Mutating an antibody against tryptophanase

The target is tryptophanase from Mycobacteriaceae: MASASMTKVTESQLAWELADRVGARLSHEDRTAVFVDLGCGDFLSAIHRILHIVVQNQHRLPAMSLERLHIWSRIYGREPEYAPLLARVKKAPPR

The starting antibody Fv, numbered sequentially along each chain: VH: EVQLVESGGGLVQPGRSLRLSCTTSGFTFSYYPISWFRQAPGKGLEWVGFIGLTVSGGTAEYAAFVKGRFTISRDDSRSIAYLQMTSLKPEDTAVYYCSRLEHLHGAFDYWGQGTLVTVSS VL: DILMTQTPLSLSVTPGQPASISCKSSQSLVDIDGDNNLYWYLQKPGQSPQLLIYEASNRASGVPERFSGSGSGTDFTLKIRRVEAEDVGVYYCMQGFDYPITFGQGTKVEIK

In silico complex, binder last:
């Protein structure tokens, strides 16, 4: 089975990575919505939904996931839209 | 136009410390993770670690052999990355390179010329 | 850690003849987009490494057409259709799939 590359940042790889990292912590309704987004190839929608859930529920993300989110926002020209939201994401403690 | 230049290498005794600099120009430094690599004389390439973006908290990752002895950092205002090495051992003798990560393809596309660190009594 | 194994470790080639270098990874380098996170570098004598091939098969800017990369999953090949004197040096494969970043041992290419 293929996994997301840790050195590449594409919208699809990021969407699947985030879904994997938070999937067990999502409600059934939220998990269903995320996987519908992914199945339809609506990767921006998936990222958007996951970020709002993460911030609203104060879930922590690994520092590397947050790094890749910042890179994504720059590559895809979304920095003005997402920088305030990303500033609110809590980081998981270093391992 | 993209340039990375390593400096700060030299001869040091075991157990001592040394700071390497990676001075960059020709690109927006704050947008790129920076990795350090090394190459012992006559040997192959080995990844040392990297420093991520300042906007994301300056995350760093290190190869296992580092064992807490090295720290990678960056100063975006000066467009410089650093490798602080402590508790140096003879096996740390190598040419040290810095390179930027081009993350659309996951490639280290530009490298500096390297700076030699020799750890010897 | 992903182990990268190159063969041969040394290659002596008559000018104008082909060269082929194998790189095998200890696990698949295919990402979720179907791309192979495998990279080839050339380090010419006295120089720093330079990128030749990214994502297994794409030539980096300025790389001559005589260089080609192929393979998928765990098995990858770099080919030089007709070796020239400027092609001497050590060739490394590198995986970019997961940290730590790892390289093959290198393949030294010489002209005989």
């Amino acid at each position: 089975m293929a996994s997301a590359s840790m050195t590449k940042v594409t919208e699809s790889q990021l969407a699947w990575e985030l879904a994997d990292r938070v999937g067990a912590r999502l409600s059934h309704e939220d998990r269903t919505a995320v996987f519908v987004d992914l199945g339809c190839g609506d990767f921006l929608s998936a990222i958007h939904r996951i970020l709002h859930i993460v911030v609203q529920n104060q879930h922590r993300l690994p520092a590397m996931s947050l790094e890749r989110l910042h890179i994504w926002s720059r590559i895809y020209g979304r920095e003005p839209e997402y920088a305030p939201l990303l500033a609110r994401v809590k980081k998981a403690p270093p391992r | 136009e993209v340039q990375l230049v390593e400096s700060g290498g030299g001869l040091v005794q075991p157990g001592r410390s040394l700071r390497l600099s990676c001075t960059t120009s020709g690109f927006t430094f704050s947008y790129y993770p920076i990795s350090w690599f090394r190459q012992a004389p006559g040997k192959g390439l080995e990844w040392v670690g990297f420093i991520g973006l300042t906007v994301s908290g300056g995350t760093a990752e290190y190869a296992a052999f580092v064992k807490g002895r090295f720290t990678i950092s960056r100063d975006d205002s000066r467009s410089i990355a650093y490798l602080q090495m402590t508790s140096l051992k003879p096996e740390d003798t190598a040419v040290y390179y810095c390179s930027r990560l081009e993350h659309l393809h996951g490639a280290f596309d530009y490298w500096g010329q390297g700076t030699l660190v020799t750890v010897s009594s | 850690d992903i182990l990268m194994t190159q063969t041969p470790l040394s290659l002596s080639v008559t000018p104008g003849q082909p060269a082929s270098i194998s790189c095998k990874s200890s696990q698949s380098l295919v990402d979720i987009d179907g791309d192979n996170n495998l990279y080839w570098y050339l380090q010419k004598p006295g120089q720093s490494p330079q990128l030749l091939i990214y994502e297994a098969s794409n030539r980096a800017s300025g790389v001559p057409e005589r260089f080609s990369g192929s393979g998928s999953g765990t098995d990858f090949t770099l080919k030089i259709r007709r070796v020239e004197a400027e092609d001497v040096g050590v060739y490394y494969c590198m995986q970019g799939f997961d940290y730590p970043i790892t390289f093959g041992q290198g393949t030294k290419v010489e002209i005989k």

Every structure and binding outcome here is a computed prediction, and nothing has been measured.

1. Does heavy H103S + light F97Y give better predicted affinity than the starting design? Heavy H103 pairs backbones with target V9 and touches I71 and I75, while light F97 lies along target S3, S5 and M6. Yes, better affinity, and this candidate becomes the incumbent. Serine keeps the pairing but leaves both isoleucines, and tyrosine adds a hydrogen bond to the target S3 backbone. Reduced crowding or the added bond could be responsible.

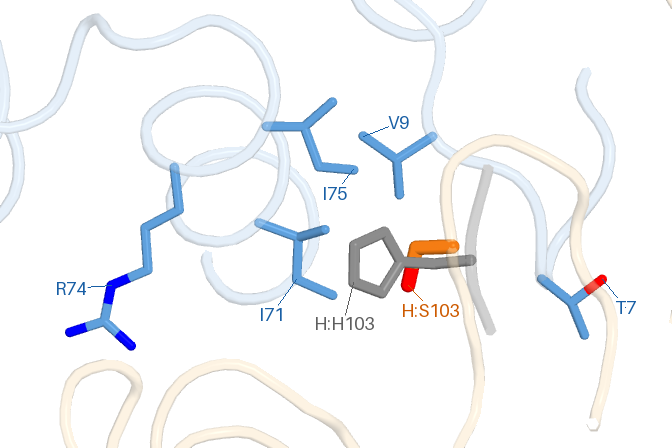
Heavy H103S, with the old side chain gray, the new one orange, and target residues including V9, I71 and I75 blue. The close-ups each come from a single predicted structure, whose polar contacts are dashed; only those that persist from model to model count as bonds in the text.

2. Heavy L53 rests against target E67 and I71, and its backbone hydrogen-bonds to E67. Would heavy L53P tighten or loosen the modelled grip? Loosen it. The packing survives but the bond disappears, plausibly because proline has no backbone NH to donate. Heavy S56 also loses hold of target E67.

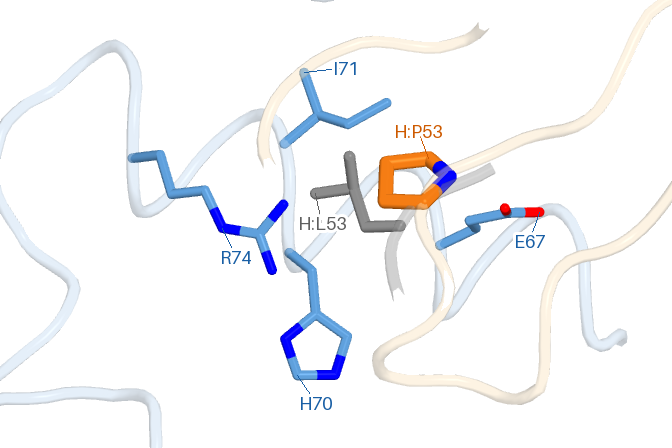
Heavy L53P beside target E67 and I71.

3. Heavy A107 makes no lasting contact with the target. True or false: heavy A107I changes predicted binding very little. False; binding improves, and the mutation is kept. Isoleucine makes no lasting contact either, and heavy S56 loses a hydrogen bond to target K91, so the contacts do not explain the gain.

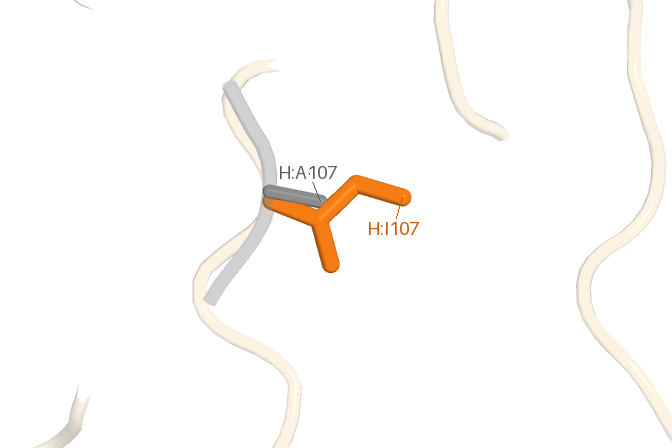
Heavy A107I, with no target residue near enough to draw.

4. Light I32 pairs backbones with target S3 and nestles against Q13 and W16. Is the light I32G variant predicted to bind more strongly than the incumbent? No, more weakly. Glycine preserves the backbone bond but gives up the packing, which suggests that the nonpolar side chain is useful in this incumbent.

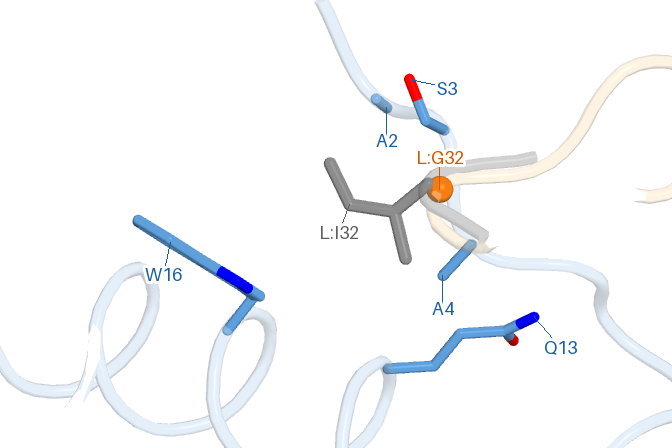
Light I32G near target S3, Q13 and W16.

5. How might heavy S56E + light N37E affect recognition? Heavy S56 hydrogen-bonds to target E67, and light N37 to target S5. Predicted recognition suffers greatly. The heavy glutamate forms a salt bridge with target K91 and the light one with target K8, but packing is lost elsewhere, including heavy F50 against target M64. Repulsion may outweigh the bridges, since target E67 is acidic and the binder already surrounds target K8 with acids. Either mutation could be at fault.

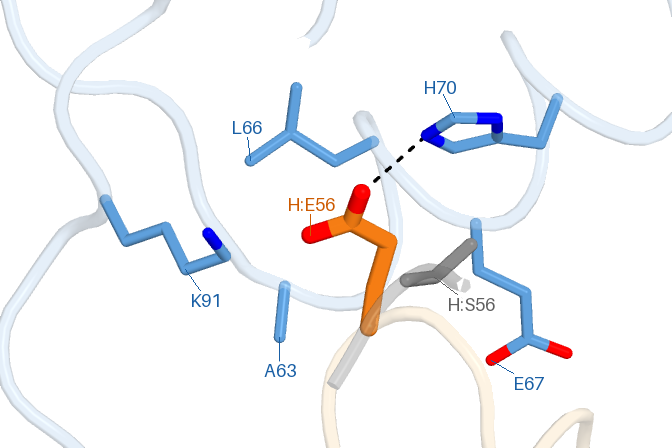
Heavy S56E among target L66, E67, H70 and K91.

6. Heavy S103 holds target V9, while heavy H105 only grazes target K8. Does heavy S103H + heavy H105Y improve on the incumbent's computed affinity? No, affinity is poorer. The restored histidine reaches target I71 and bonds to the T7 backbone, while the tyrosine stays marginal. Bulk near target I71 may be unwelcome, although this pair cannot establish that.

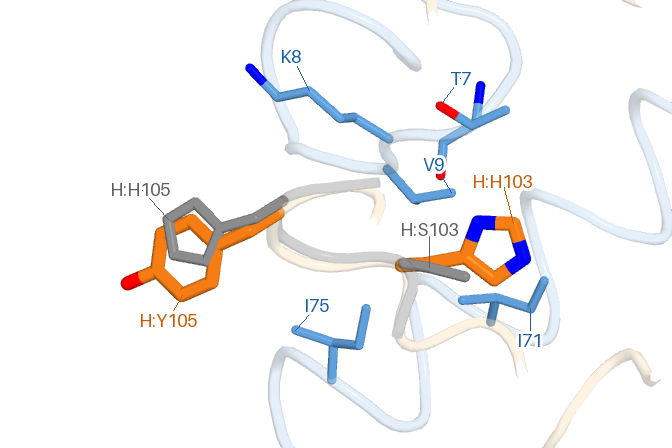
Heavy S103H + heavy H105Y with target T7, K8, V9 and I71.

7. Light D31 forms a salt bridge with target K8, hydrogen-bonds to Q13 and touches S5. Would light D31Y tighten or loosen the predicted grip? Neither, likely, so the incumbent stays. The ring trades those interactions for packing against target M6 and Q13. New hydrogen bonds from the heavy backbone to target T7 and K91 may help offset the losses.

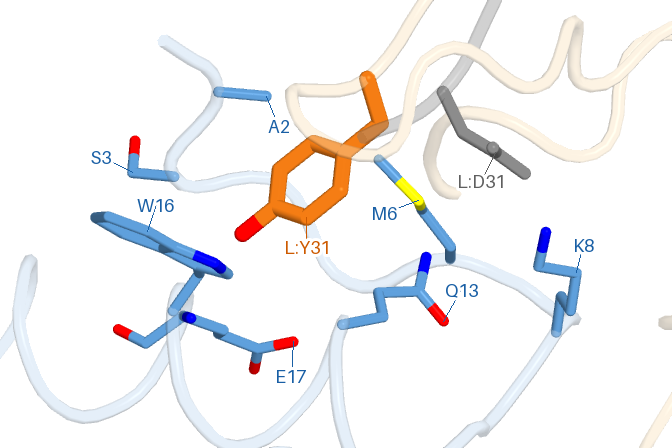
Light D31Y near target M6, K8 and Q13.

8. Light V30 only brushes target A2 and S3. True or false: light V30I leaves predicted binding nearly unchanged. True, and valine stays. Isoleucine just skims target A2, so this conservative swap at the edge probably has little to act on.

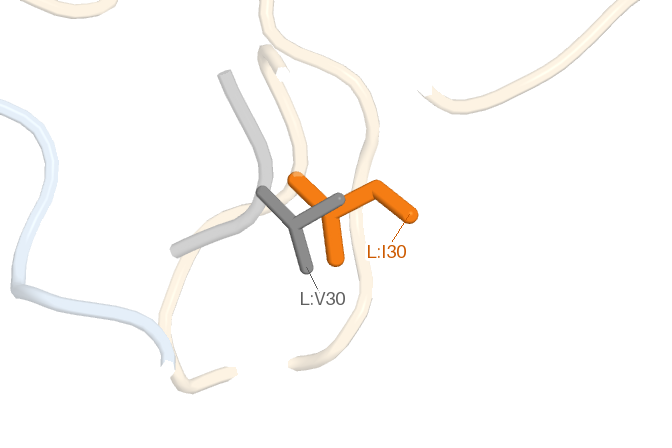
Light V30I, with no target residue close enough to show.

9. Heavy S103 packs against target V9 and bonds to its backbone. Is the heavy S103D variant expected to be a stronger binder than the incumbent? No, far weaker. Aspartate keeps those contacts and meets target I71, which loses its contact with heavy P33. The likely cost is stripping water from a charged group to place it among nonpolar side chains.

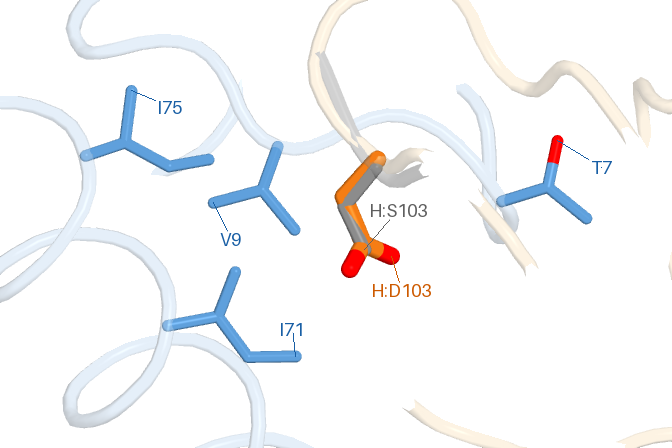
Heavy S103D beside target V9, I71 and I75.

10. What does heavy G57S + light D31Q do to recognition? Heavy G57 scarcely reaches target K91, and light D31 engages target S5, K8 and Q13. Modelled recognition suffers. Serine hydrogen-bonds to target K91 and glutamine to target Q13, but the salt bridge goes, as does the bond from light I32 to target S3. Light D31Y tolerates both losses, so perhaps glutamine compensates less well, or perhaps the serine is the problem.

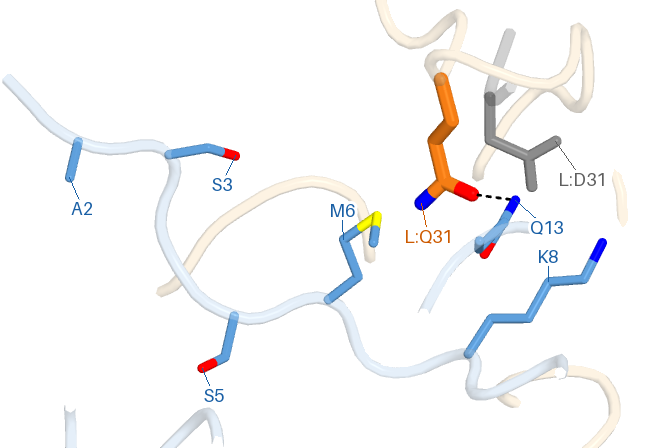
Light D31Q with target S3, S5, K8 and Q13.

11. Light D31 and light E55 each form a salt bridge with target K8. Does light D31H + light E55Y give better predicted affinity than the incumbent has? No, poorer affinity. Histidine hydrogen-bonds to target S5 and Q13, and tyrosine lies against K8, but neither replaces the negative charge. Removing both bridges may leave the lysine poorly compensated, though each mutation's share is unknown.

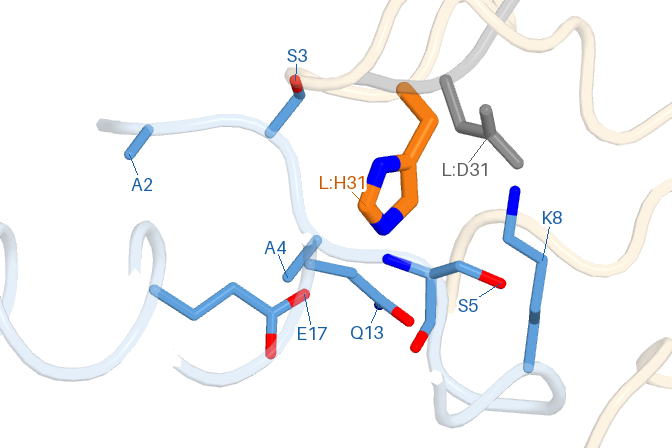
Light D31H near target S5, K8 and Q13.

12. Heavy S56 bonds to target E67, and heavy L104 leans on target I75. Would heavy S56E + heavy L104Y tighten or loosen the computed grip? Loosen it. Glutamate leaves target E67 and bonds through its backbone to K91, while tyrosine touches target T10 as well as I75. Heavy S56E also appears in candidate 5, making an acid near target E67 suspect, but neither candidate isolates it.

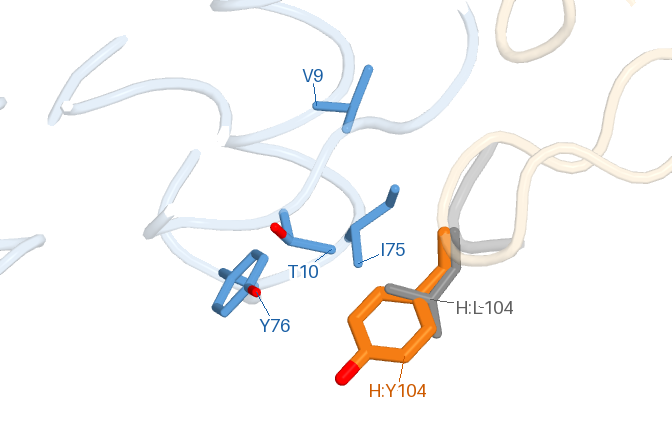
Heavy L104Y beside target T10, I75 and Y76.

13. The backbone of light G96 hydrogen-bonds to target S5 and T7. True or false: light G96T makes little difference to predicted binding. False; binding deteriorates. Threonine adds side-chain contacts with target T7 but loses the S5 bond, and light I101 no longer touches target T7. A branched side chain probably intrudes where glycine allows a close fit.

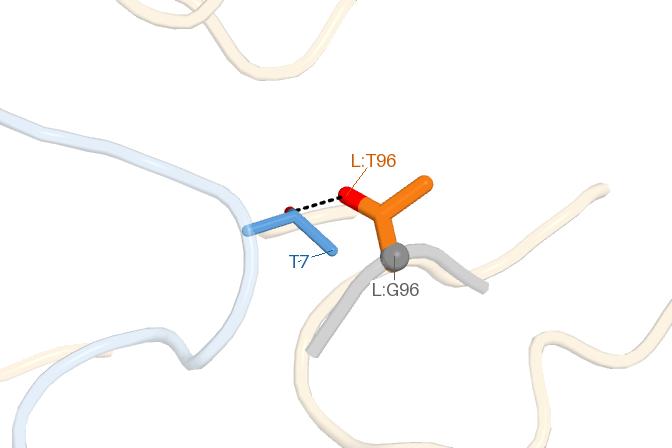
Light G96T next to target T7.

14. Heavy S103 has target V9 as its only steady partner. Is heavy S103H, on its own, a stronger predicted binder than the incumbent? No, weaker. Histidine keeps target V9 and adds I71, while light I101 loses target T7. This isolates the benefit of serine. Both histidine and aspartate reach target I71 and fare worse, suggesting that a small, neutral residue fits best.

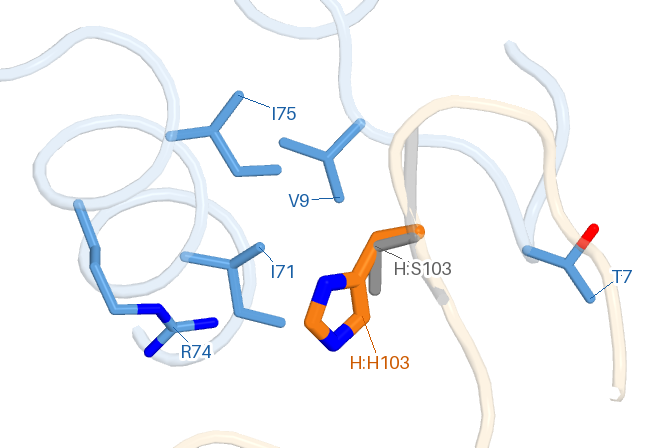
Heavy S103H among target T7, V9, I71 and I75.

15. Heavy P33 sits against target I71. How does heavy P33Q affect recognition? Predicted recognition improves, and the mutation joins the incumbent. Glutamine packs against target E67 instead and hydrogen-bonds to it, while heavy S56 gives up its own bond there. The long, neutral amide may be a better-placed donor for that carboxylate.

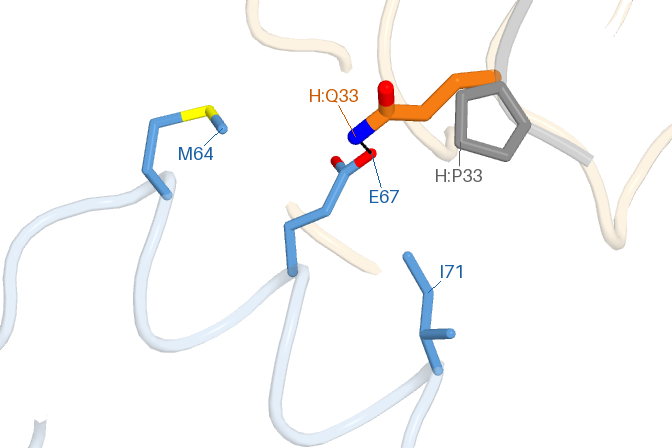
Heavy P33Q with target M64, E67 and I71.

16. Light I32 still touches target Q13 and W16 and pairs backbones with S3. Does light I32G give the new incumbent better computed affinity? No, about equal affinity, so isoleucine stays. As in candidate 4, only the backbone bond remains. The value of the packing seems to depend on the rest of the design, though the contacts do not show why.

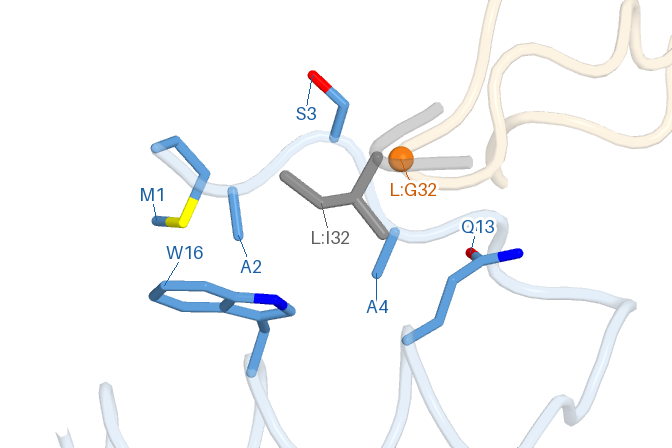
Light I32G beside target S3, Q13 and W16.

17. Heavy G106 makes only glancing contact with target T7 and K8. Would heavy G106L tighten or loosen the modelled grip? Neither, likely, and glycine is retained. Leucine packs against both residues, but heavy L101 loses target T7 and light I32 loses its bond to target S3. The gains and losses plausibly cancel.

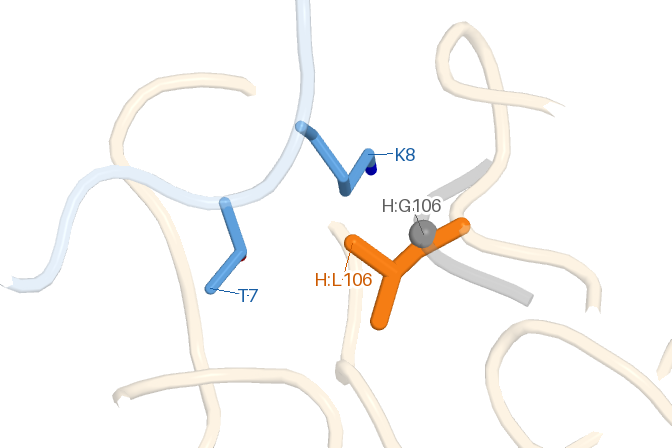
Heavy G106L next to target T7 and K8.

The best design overall is candidate 15, which carries heavy P33Q + heavy H103S + heavy A107I + light F97Y and is predicted to bind far better than the start: VH: EVQLVESGGGLVQPGRSLRLSCTTSGFTFSYYQISWFRQAPGKGLEWVGFIGLTVSGGTAEYAAFVKGRFTISRDDSRSIAYLQMTSLKPEDTAVYYCSRLESLHGIFDYWGQGTLVTVSS VL: DILMTQTPLSLSVTPGQPASISCKSSQSLVDIDGDNNLYWYLQKPGQSPQLLIYEASNRASGVPERFSGSGSGTDFTLKIRRVEAEDVGVYYCMQGYDYPITFGQGTKVEIK

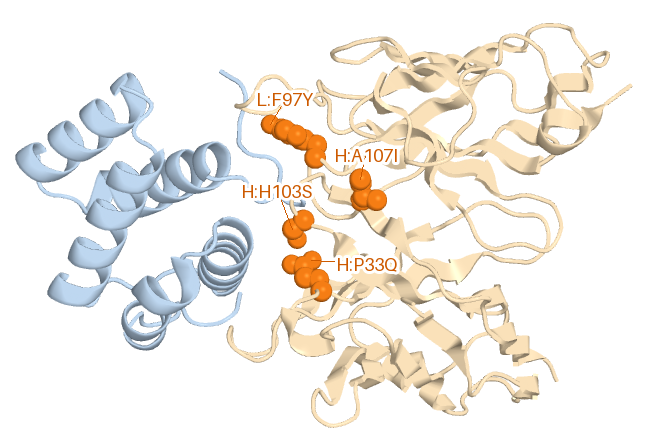
The final complex, with the target pale blue, the binder pale orange and side chains that differ from the start as orange spheres.

Along the target's N-terminal loop, the predictions favor close backbone hydrogen bonding: light I32 to target S3, light G96 to target S5 and T7, light Y97 to target M6, and heavy S103 to target V9. Light Y97 and light Y99 add aromatic packing, although the benefit of light F97Y is never isolated. The acids light D31, D35 and E55 surround target K8, with tyrosine tolerated at light 31, and light D33 bonds to target T10, S12 and Q13.

On the target's helical face, the predictions favor neutral hydrogen-bond donors for target E67, supplied by heavy Q33 and the backbone of heavy L53. Around them, the aromatic and aliphatic side chains of heavy Y31, F50, V55 and L104 cover target R74, M64, H70 and I75, respectively. Isoleucine is preferred to alanine at heavy 107 despite making no steady contact.

The predictions argue against bulk and especially negative charge at heavy 103, proline at heavy 53 and threonine at light 96. Less certainly, because the mutations come in pairs, they discourage adding acids at heavy 56 and light 37, or removing them from light 31 and 55 together. Extra contacts alone are a poor guide here, since several candidates gain them and still lose predicted affinity.